# Designing a minibinder for anhydro-N-acetylmuramic acid kinase

The target is anhydro-N-acetylmuramic acid kinase from Eubacteriales.

Target sequence: MQHHGTQPITTSRLLLRQFTLSDAKPMFSGWAGNPKVTRYVTWNCHRSVQETKGLLEQWIKAYQDPSFYEWAIVETASGRLIGSIGAAVQGDSSACEIGYCIAPRFWNQGFATEACRAVIAYLFGCGMQSIDALHDIRNPSSGRVMQKCGMLYRGDRSAYLPAKQETVSCHYYEILKEGDPHR

Starting binder sequence: MTIEEFLGLDEDSEEFRKFMEKEVAKASFGMSPNAMRRRFGPISEEQVDKLLRKLARVTDEDFRGIIKAIIINVGEISEEEADRRYREFVER

Backbone model:
Amino acid sequence: MQHHGTQPITTSRLLLRQFTLSDAKPMFSGWAGNPKVTRYVTWNCHRSVQETKGLLEQWIKAYQDPSFYEWAIVETASGRLIGSIGAAVQGDSSACEIGYCIAPRFWNQGFATEACRAVIAYLFGCGMQSIDALHDIRNPSSGRVMQKCGMLYRGDRSAYLPAKQETVSCHYYEILKEGDPHR
Amino acid sequence: MTIEEFLGLDEDSEEFRKFMEKEVAKASFGMSPNAMRRRFGPISEEQVDKLLRKLARVTDEDFRGIIKAIIINVGEISEEEADRRYREFVER
Repeated sequence: MQHHGTQPITTSRLLLRQFTLSDAKPMFSGWAGNPKVTRYVTWNCHRSVQETKGLLEQWIKAYQDPSFYEWAIVETASGRLIGSIGAAVQGDSSACEIGYCIAPRFWNQGFATEACRAVIAYLFGCGMQSIDALHDIRNPSSGRVMQKCGMLYRGDRSAYLPAKQETVSCHYYEILKEGDPHR
Repeated sequence: MTIEEFLGLDEDSEEFRKFMEKEVAKASFGMSPNAMRRRFGPISEEQVDKLLRKLARVTDEDFRGIIKAIIINVGEISEEEADRRYREFVER
């Protein structure tokens, strides 16, 4: 397994690229500051564009780390920022967890599935052996995206979310690299 | 940092403060319970007791949230049980 960082990825309709500071306003208005998006995520809705800018400053510095994976999702036809997708990796582990947000005006167009498939393929190409995802059980559309990406349901997990000071139940999904003897 | 290294950090030290500030930042931007389990787990009953002792010594509410998250998510203890054990611990 060798990490290659957040490299550009092109799909039929999307460009996945590193964030820049100019993304702060569209990210805040599109999802980070939008309660409809943040209802079932692990972090609190941003209260101002300055909070979103602070996050992006941290991510931009983190791109120097080849194990840091956080993409802006751009619709190529319009050039619009439509969401984010990232992967959380633990040290030298060959396992990671993916997560994404899509701005509501771009929901139900297959963009989340398209982005997730591309990131999964990229990470397996780097030598990742397993990729998992969790979603709040109250948000079934996330489960449908995971299923369309070929992920398999592996049961439920409880999670205490310190940012929200709340325990939630999540569905747990996993996909293993093809050719893994544990498939 | 391993769970043993974390448990060994003096709560008044600069090293502890810097580590906890990074953990609070991670939690504020979406740290997952599975990531916590992979980093720290599994943990023993004795280690849970040491975490409760750390929780009793820490006053910063964000830092306390992180320690509580380790107890619940890595120790696989319900929030209600963690709160009950904490109350019993501080009353001893």

All structures and binding outcomes here are computed predictions, not measurements.

## Trial 1

In the variant combining p.Ala35Gly, p.Gly65Arg, p.Ala69Glu and p.Asn73Gly, predicted binding is far weaker than in the starting design, which remains the incumbent. Originally, binder Ala35 rests on target Gln90, while in helix 5 Ala69 sits against target Tyr160 and Pro162, Gly65 grazes both, and Asn73 hydrogen-bonds to that tyrosine's backbone. The variant cannot be placed reliably. Long, charged side chains may crowd this patch, but no edit can be singled out.

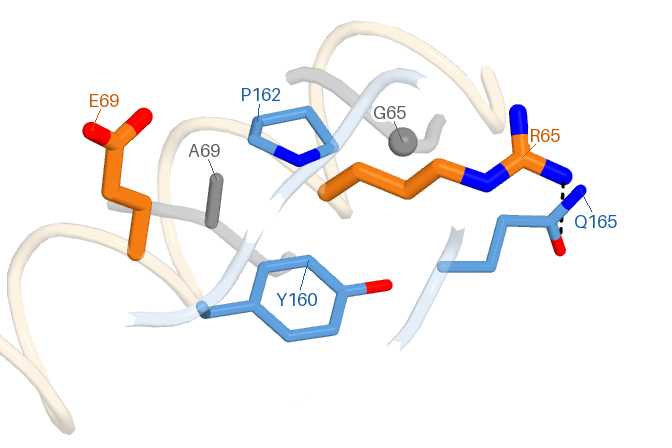
Binder edits p.Gly65Arg and p.Ala69Glu, with old side chains gray and new ones orange, near target Tyr160, Pro162 and Gln165 in blue. Each close-up shows one of several predicted models, with close polar atoms joined by dashes; the text goes by what most predictions agree on, which may be fewer bonds.

## Trial 2

With p.Gly65Ala, modelled binding to the target rises. Where glycine only brushes target Tyr160 and Pro162, alanine settles against Pro162 and Gln165. Its methyl group probably fills a small gap and may also steady binder helix 5. The edit is carried forward.

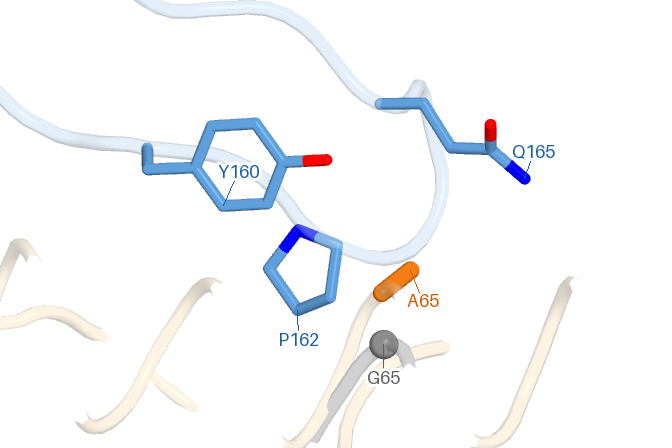
Binder edit p.Gly65Ala with target Tyr160, Pro162 and Gln165.

## Trial 3

The predicted affinity of the p.Glu79Asn variant comes out behind the incumbent's. In binder helix 6, Glu79 lies against target Tyr160 and hydrogen-bonds to target Thr167. The shorter, neutral asparagine still touches Thr167 but loses the hydrogen bond and the tyrosine contact. These losses seem to outweigh a contact gained between binder Arg39 and target Gln90, and Glu79 stays.

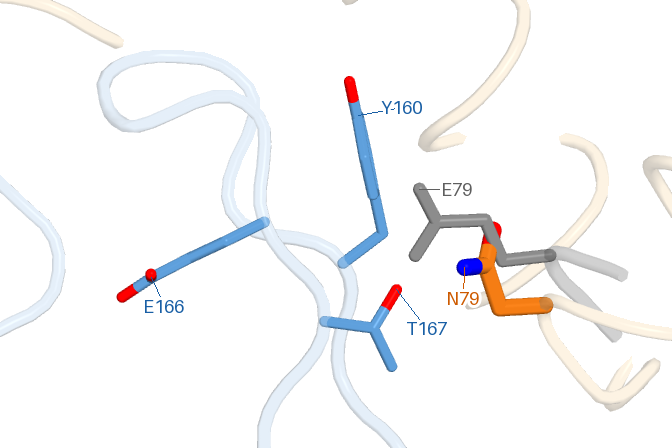
Binder edit p.Glu79Asn with target Tyr160, Glu166 and Thr167.

## Trial 4

One would expect the variant carrying p.Pro33Asp, p.Arg38His, p.Ala65Trp and p.Lys68Met to bind far more weakly than the incumbent. Beforehand, binder Pro33 touches target Ala159, binder Arg38 forms a salt bridge with target Asp132, and binder Ala65 and Lys68 meet target Pro162 and Tyr160, respectively. No trustworthy arrangement emerges afterward. A lost salt bridge or an oversized tryptophan could be responsible, but the effects cannot be separated. All four edits are dropped.

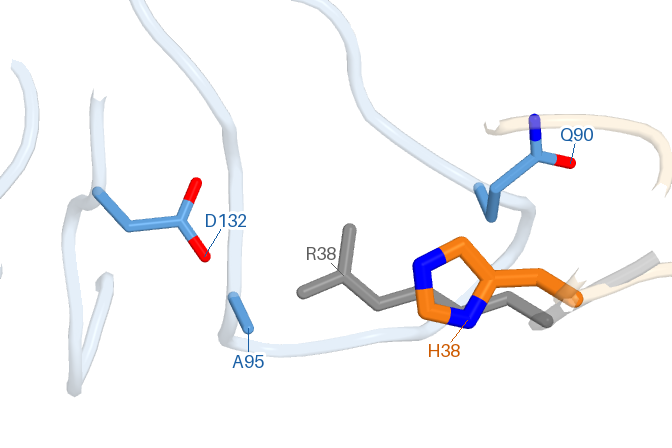
Binder edit p.Arg38His, laid onto the earlier design's pose, with target Gln90, Ala95 and Asp132.

## Trial 5

In the p.Lys68Gly variant, the computed bond with the target is far weaker than in the incumbent. Binder Lys68 lies against target Tyr160, whereas the glycine variant has no dependable placement. Lysine's hydrocarbon stretch can cover an aromatic ring, so the edit probably removes useful packing, and it may loosen helix 5 too. Lys68 is retained.

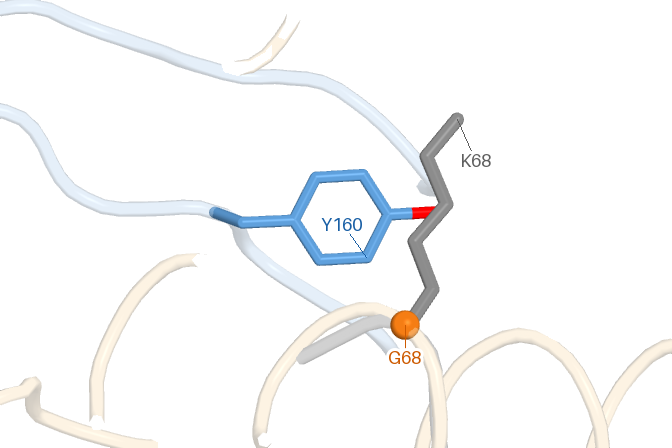
Binder edit p.Lys68Gly, laid onto the earlier design's pose, with target Tyr160.

## Trial 6

With p.Phe29Gln, binding to the target rises, per the model. In binder helix 2, phenylalanine contacts target Leu55 and Trp59. Glutamine keeps the leucine contact and adds a hydrogen bond to target Gln58, suggesting that this spot rewards a polar tip. Backbone hydrogen bonds also appear between binder Gly30 and target Thr42, and between binder Arg38 and target Gln90. The variant becomes the incumbent.

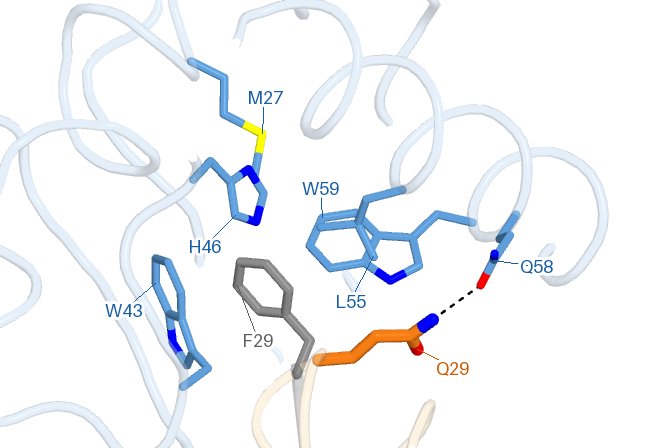
Binder edit p.Phe29Gln with target residues including Leu55, Gln58 and Trp59.

## Trial 7

The modelled affinity of the p.Ala35Gln variant, set against the incumbent, comes out ahead. Ala35, in binder helix 3, hardly reaches target Gln90 and Glu97, while glutamine extends to target Ala88 on a strand. The added reach may explain the gain, although both backbone hydrogen bonds from trial 6 disappear. The edit is kept.

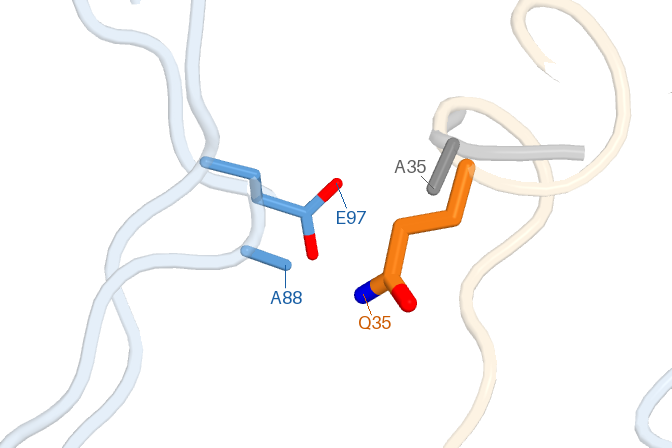
Binder edit p.Ala35Gln with target Ala88 and Glu97.

## Trial 8

One would expect the p.Ala69Gly variant to bind about as tightly as the incumbent. Binder Ala69 nestles against target Tyr160 and Pro162, but glycine only skims the tyrosine, and binder Ala27 also loses touch with Pro162. The contacts do not explain why these losses cost so little. The incumbent keeps Ala69.

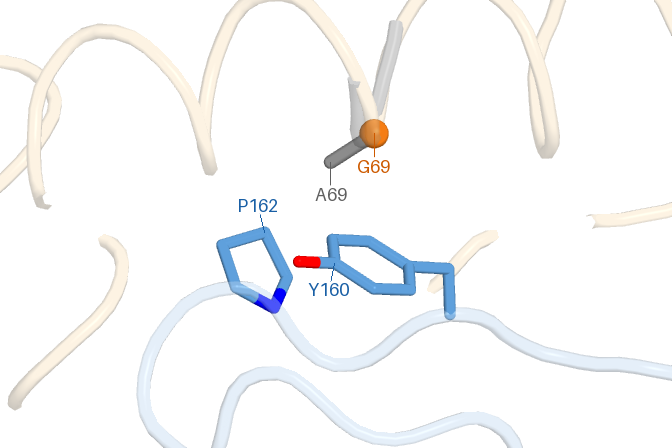
Binder edit p.Ala69Gly with target Tyr160 and Pro162.

## Trial 9

In the p.Arg39Lys variant, predicted binding is about as strong as in the incumbent. Both long, positive side chains reach from binder helix 3 to target Gln90, so they appear interchangeable here. Binder Gly30 regains its backbone hydrogen bond to target Thr42 without evident benefit. Arg39 stays.

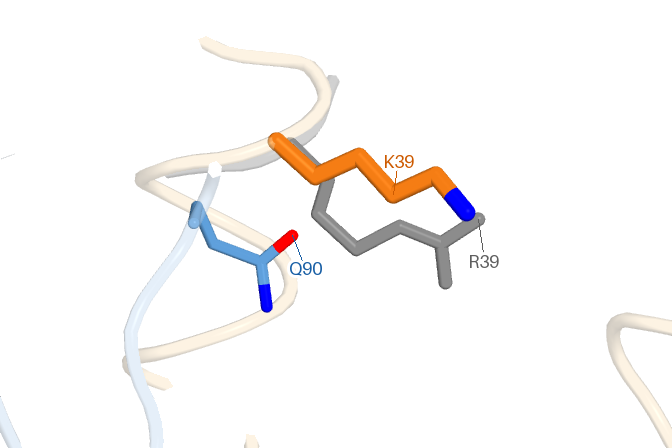
Binder edit p.Arg39Lys with target Gln90.

## Trial 10

With p.Ala65Asp, computed binding to the target drops. Aspartate keeps alanine's contacts with target Pro162 and Gln165 and adds hydrogen bonds to target Tyr160 and Gln165, but binder Glu79 loses its packing against the tyrosine. Stripping water from a carboxylate in this snug spot may cost more than the new bonds repay. Ala65 is retained.

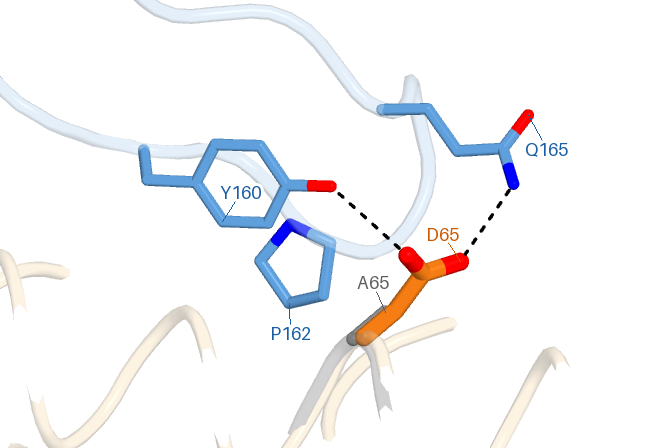
Binder edit p.Ala65Asp with target Tyr160, Pro162 and Gln165.

## Trial 11

For the variant with p.Lys22Ser, p.Gln29Phe, p.Pro33Gly and p.Gln35Ala, predicted affinity comes out behind the incumbent's. Binder Phe29 touches target Met27, Trp43, His46, Leu55 and Trp59 but gives up the hydrogen bond to Gln58. Binder positions 33 and 35 lose their hold on target Ala159 and Ala88, respectively, and position 22 makes no lasting contact either way. Reversing two earlier gains plausibly contributes, though each edit's share is unknown. None is adopted.

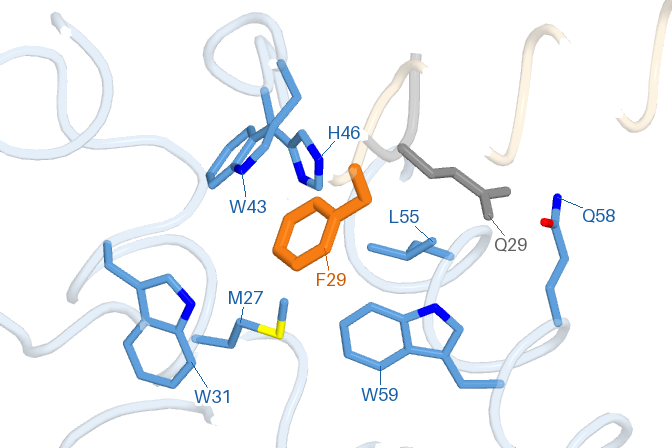
Binder edit p.Gln29Phe with target residues including Trp43, Leu55, Gln58 and Trp59.

## Trial 12

One would expect the p.Ala69Leu variant to bind far more weakly than the incumbent. Binder Ala69 fits against target Tyr160 and Pro162, but with leucine no convincing complex is found. Since glycine is tolerated, the likely constraint is size: a branched side chain would hold helix 5 away from the target. Ala69 stays.

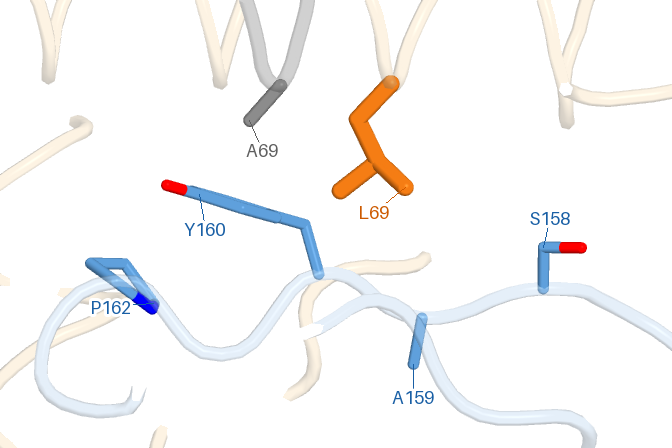
Binder edit p.Ala69Leu with target Ser158, Ala159, Tyr160 and Pro162.

## Trial 13

In the p.Ile72Ala variant, the modelled bond with the target is far weaker than in the incumbent. Ile72, in binder helix 5, presses on target Tyr160. Alanine scarcely reaches that residue, and binder Glu79 loses its contact with it too. Hydrophobic bulk seems necessary here to enclose the ring, and Ile72 is kept.

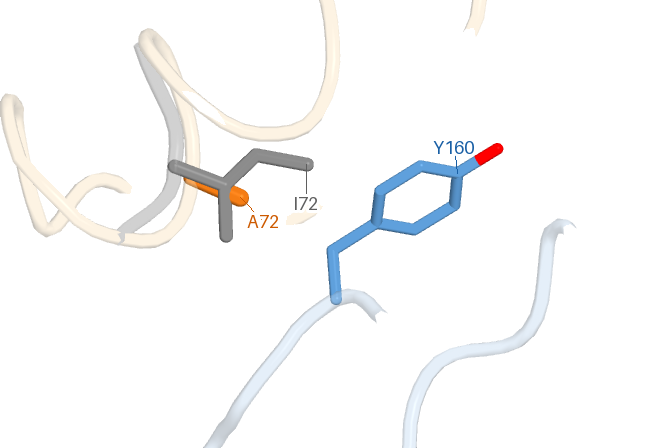
Binder edit p.Ile72Ala with target Tyr160.

## Trial 14

With p.Gly30Asn, predicted binding holds roughly steady. Gly30, in a binder loop, makes only glancing contact with target Thr42 and Trp43. Asparagine hydrogen-bonds to Thr42, while binder Pro33 and Asn34 gain contacts with target Leu134 and Tyr172, respectively. Losing glycine's backbone freedom may offset these additions. The incumbent is unchanged.

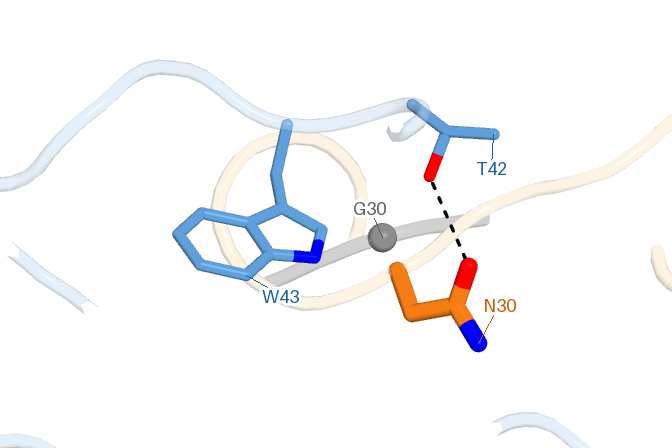
Binder edit p.Gly30Asn with target Thr42 and Trp43.

## Trial 15

The computed affinity of the variant with p.Lys22Ser, p.Ser28Glu, p.Val48Ile and p.Thr59Glu comes out ahead of the incumbent's. In binder helix 2, Ser28 merely brushes target Trp43, Asn44 and Ala163, whereas the longer glutamate hydrogen-bonds to Asn44. Binder Gly30 also recovers its backbone bond to target Thr42. Binder positions 22 (helix 2), 48 (helix 4) and 59 (a loop) have no consistent target contact before or after. Glu28 offers the most visible explanation, but its effect is not isolated. All four edits are carried forward.

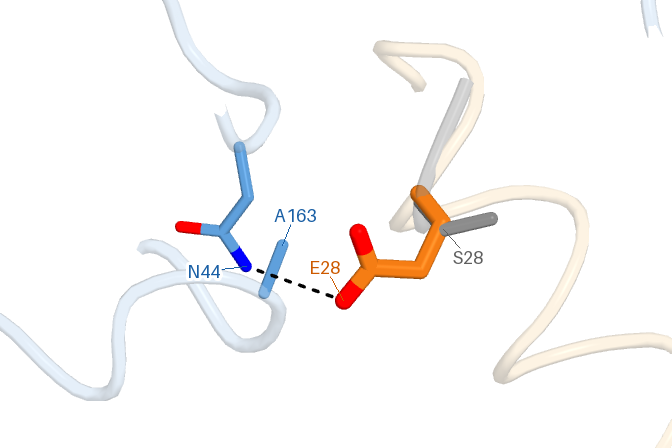
Binder edit p.Ser28Glu with target Asn44 and Ala163.

## Trial 16

One would expect the p.Glu28Phe variant to bind far more weakly than the incumbent. Phenylalanine loses the hydrogen bond to target Asn44 and finds no stable partner. Binder Gln29 parts from target Leu55 and Gln58, and target Pro162 loses binder Ala27 while gaining binder Met36. The ring seems a poor match for this polar spot and may displace helix 2. Glu28 stays.

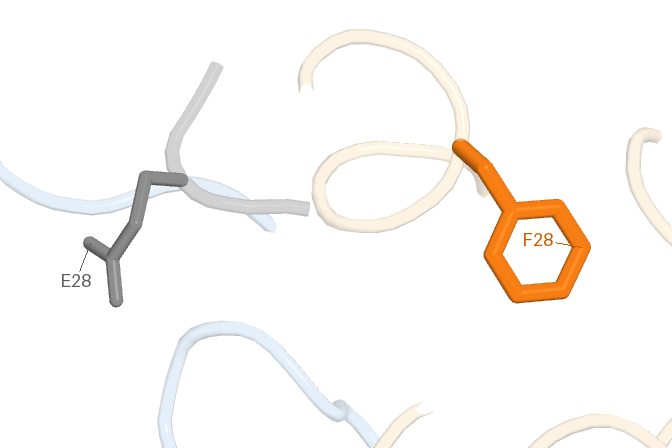
Binder edit p.Glu28Phe, with the old binder laid onto the new pose and no target residue close enough to draw.

## What this target wants from a binder

The best design is the incumbent from trial 15, predicted to bind far better than the start, with a confidently modelled interface. It carries p.Lys22Ser, p.Ser28Glu, p.Phe29Gln, p.Ala35Gln, p.Val48Ile, p.Thr59Glu and p.Gly65Ala.

Final binder sequence: MTIEEFLGLDEDSEEFRKFMESEVAKAEQGMSPNQMRRRFGPISEEQIDKLLRKLARVEDEDFRAIIKAIIINVGEISEEEADRRYREFVER

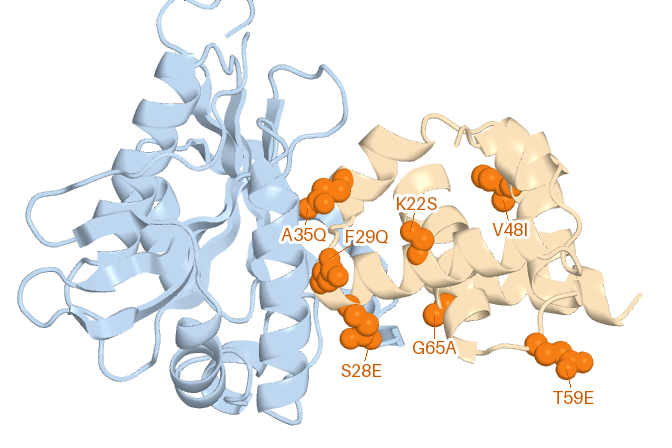
The final complex, with the target pale blue, the binder pale orange and side chains that differ from the start as orange spheres.

The predictions favor a close fit around target Tyr160 and Pro162. On the binder, that means substantial side chains at Lys68 and Ile72, alanine at 65, and alanine or glycine at 69. Binder Glu79 supplies the reach to hydrogen-bond to target Thr167, and binder Asn73, never edited alone, bonds to the tyrosine's backbone.

Elsewhere they favor long, polar side chains: binder Glu28, Gln29 and Gln35 meet target Asn44, Gln58 and Ala88, respectively, and either arginine or lysine serves at binder position 39. The best design also retains the hydrogen bond from binder Ser32 to target Glu97 and the salt bridge from binder Arg38 to target Asp132, though neither is tested separately.

The binder changes to avoid, according to the predictions, are bulk at 69, aspartate at 65, phenylalanine at 28 or 29, and trimming the side chains at 68, 72 or 79. Extra hydrogen bonds alone do not ensure better predicted binding, since the side chain must also suit its site in size and polarity.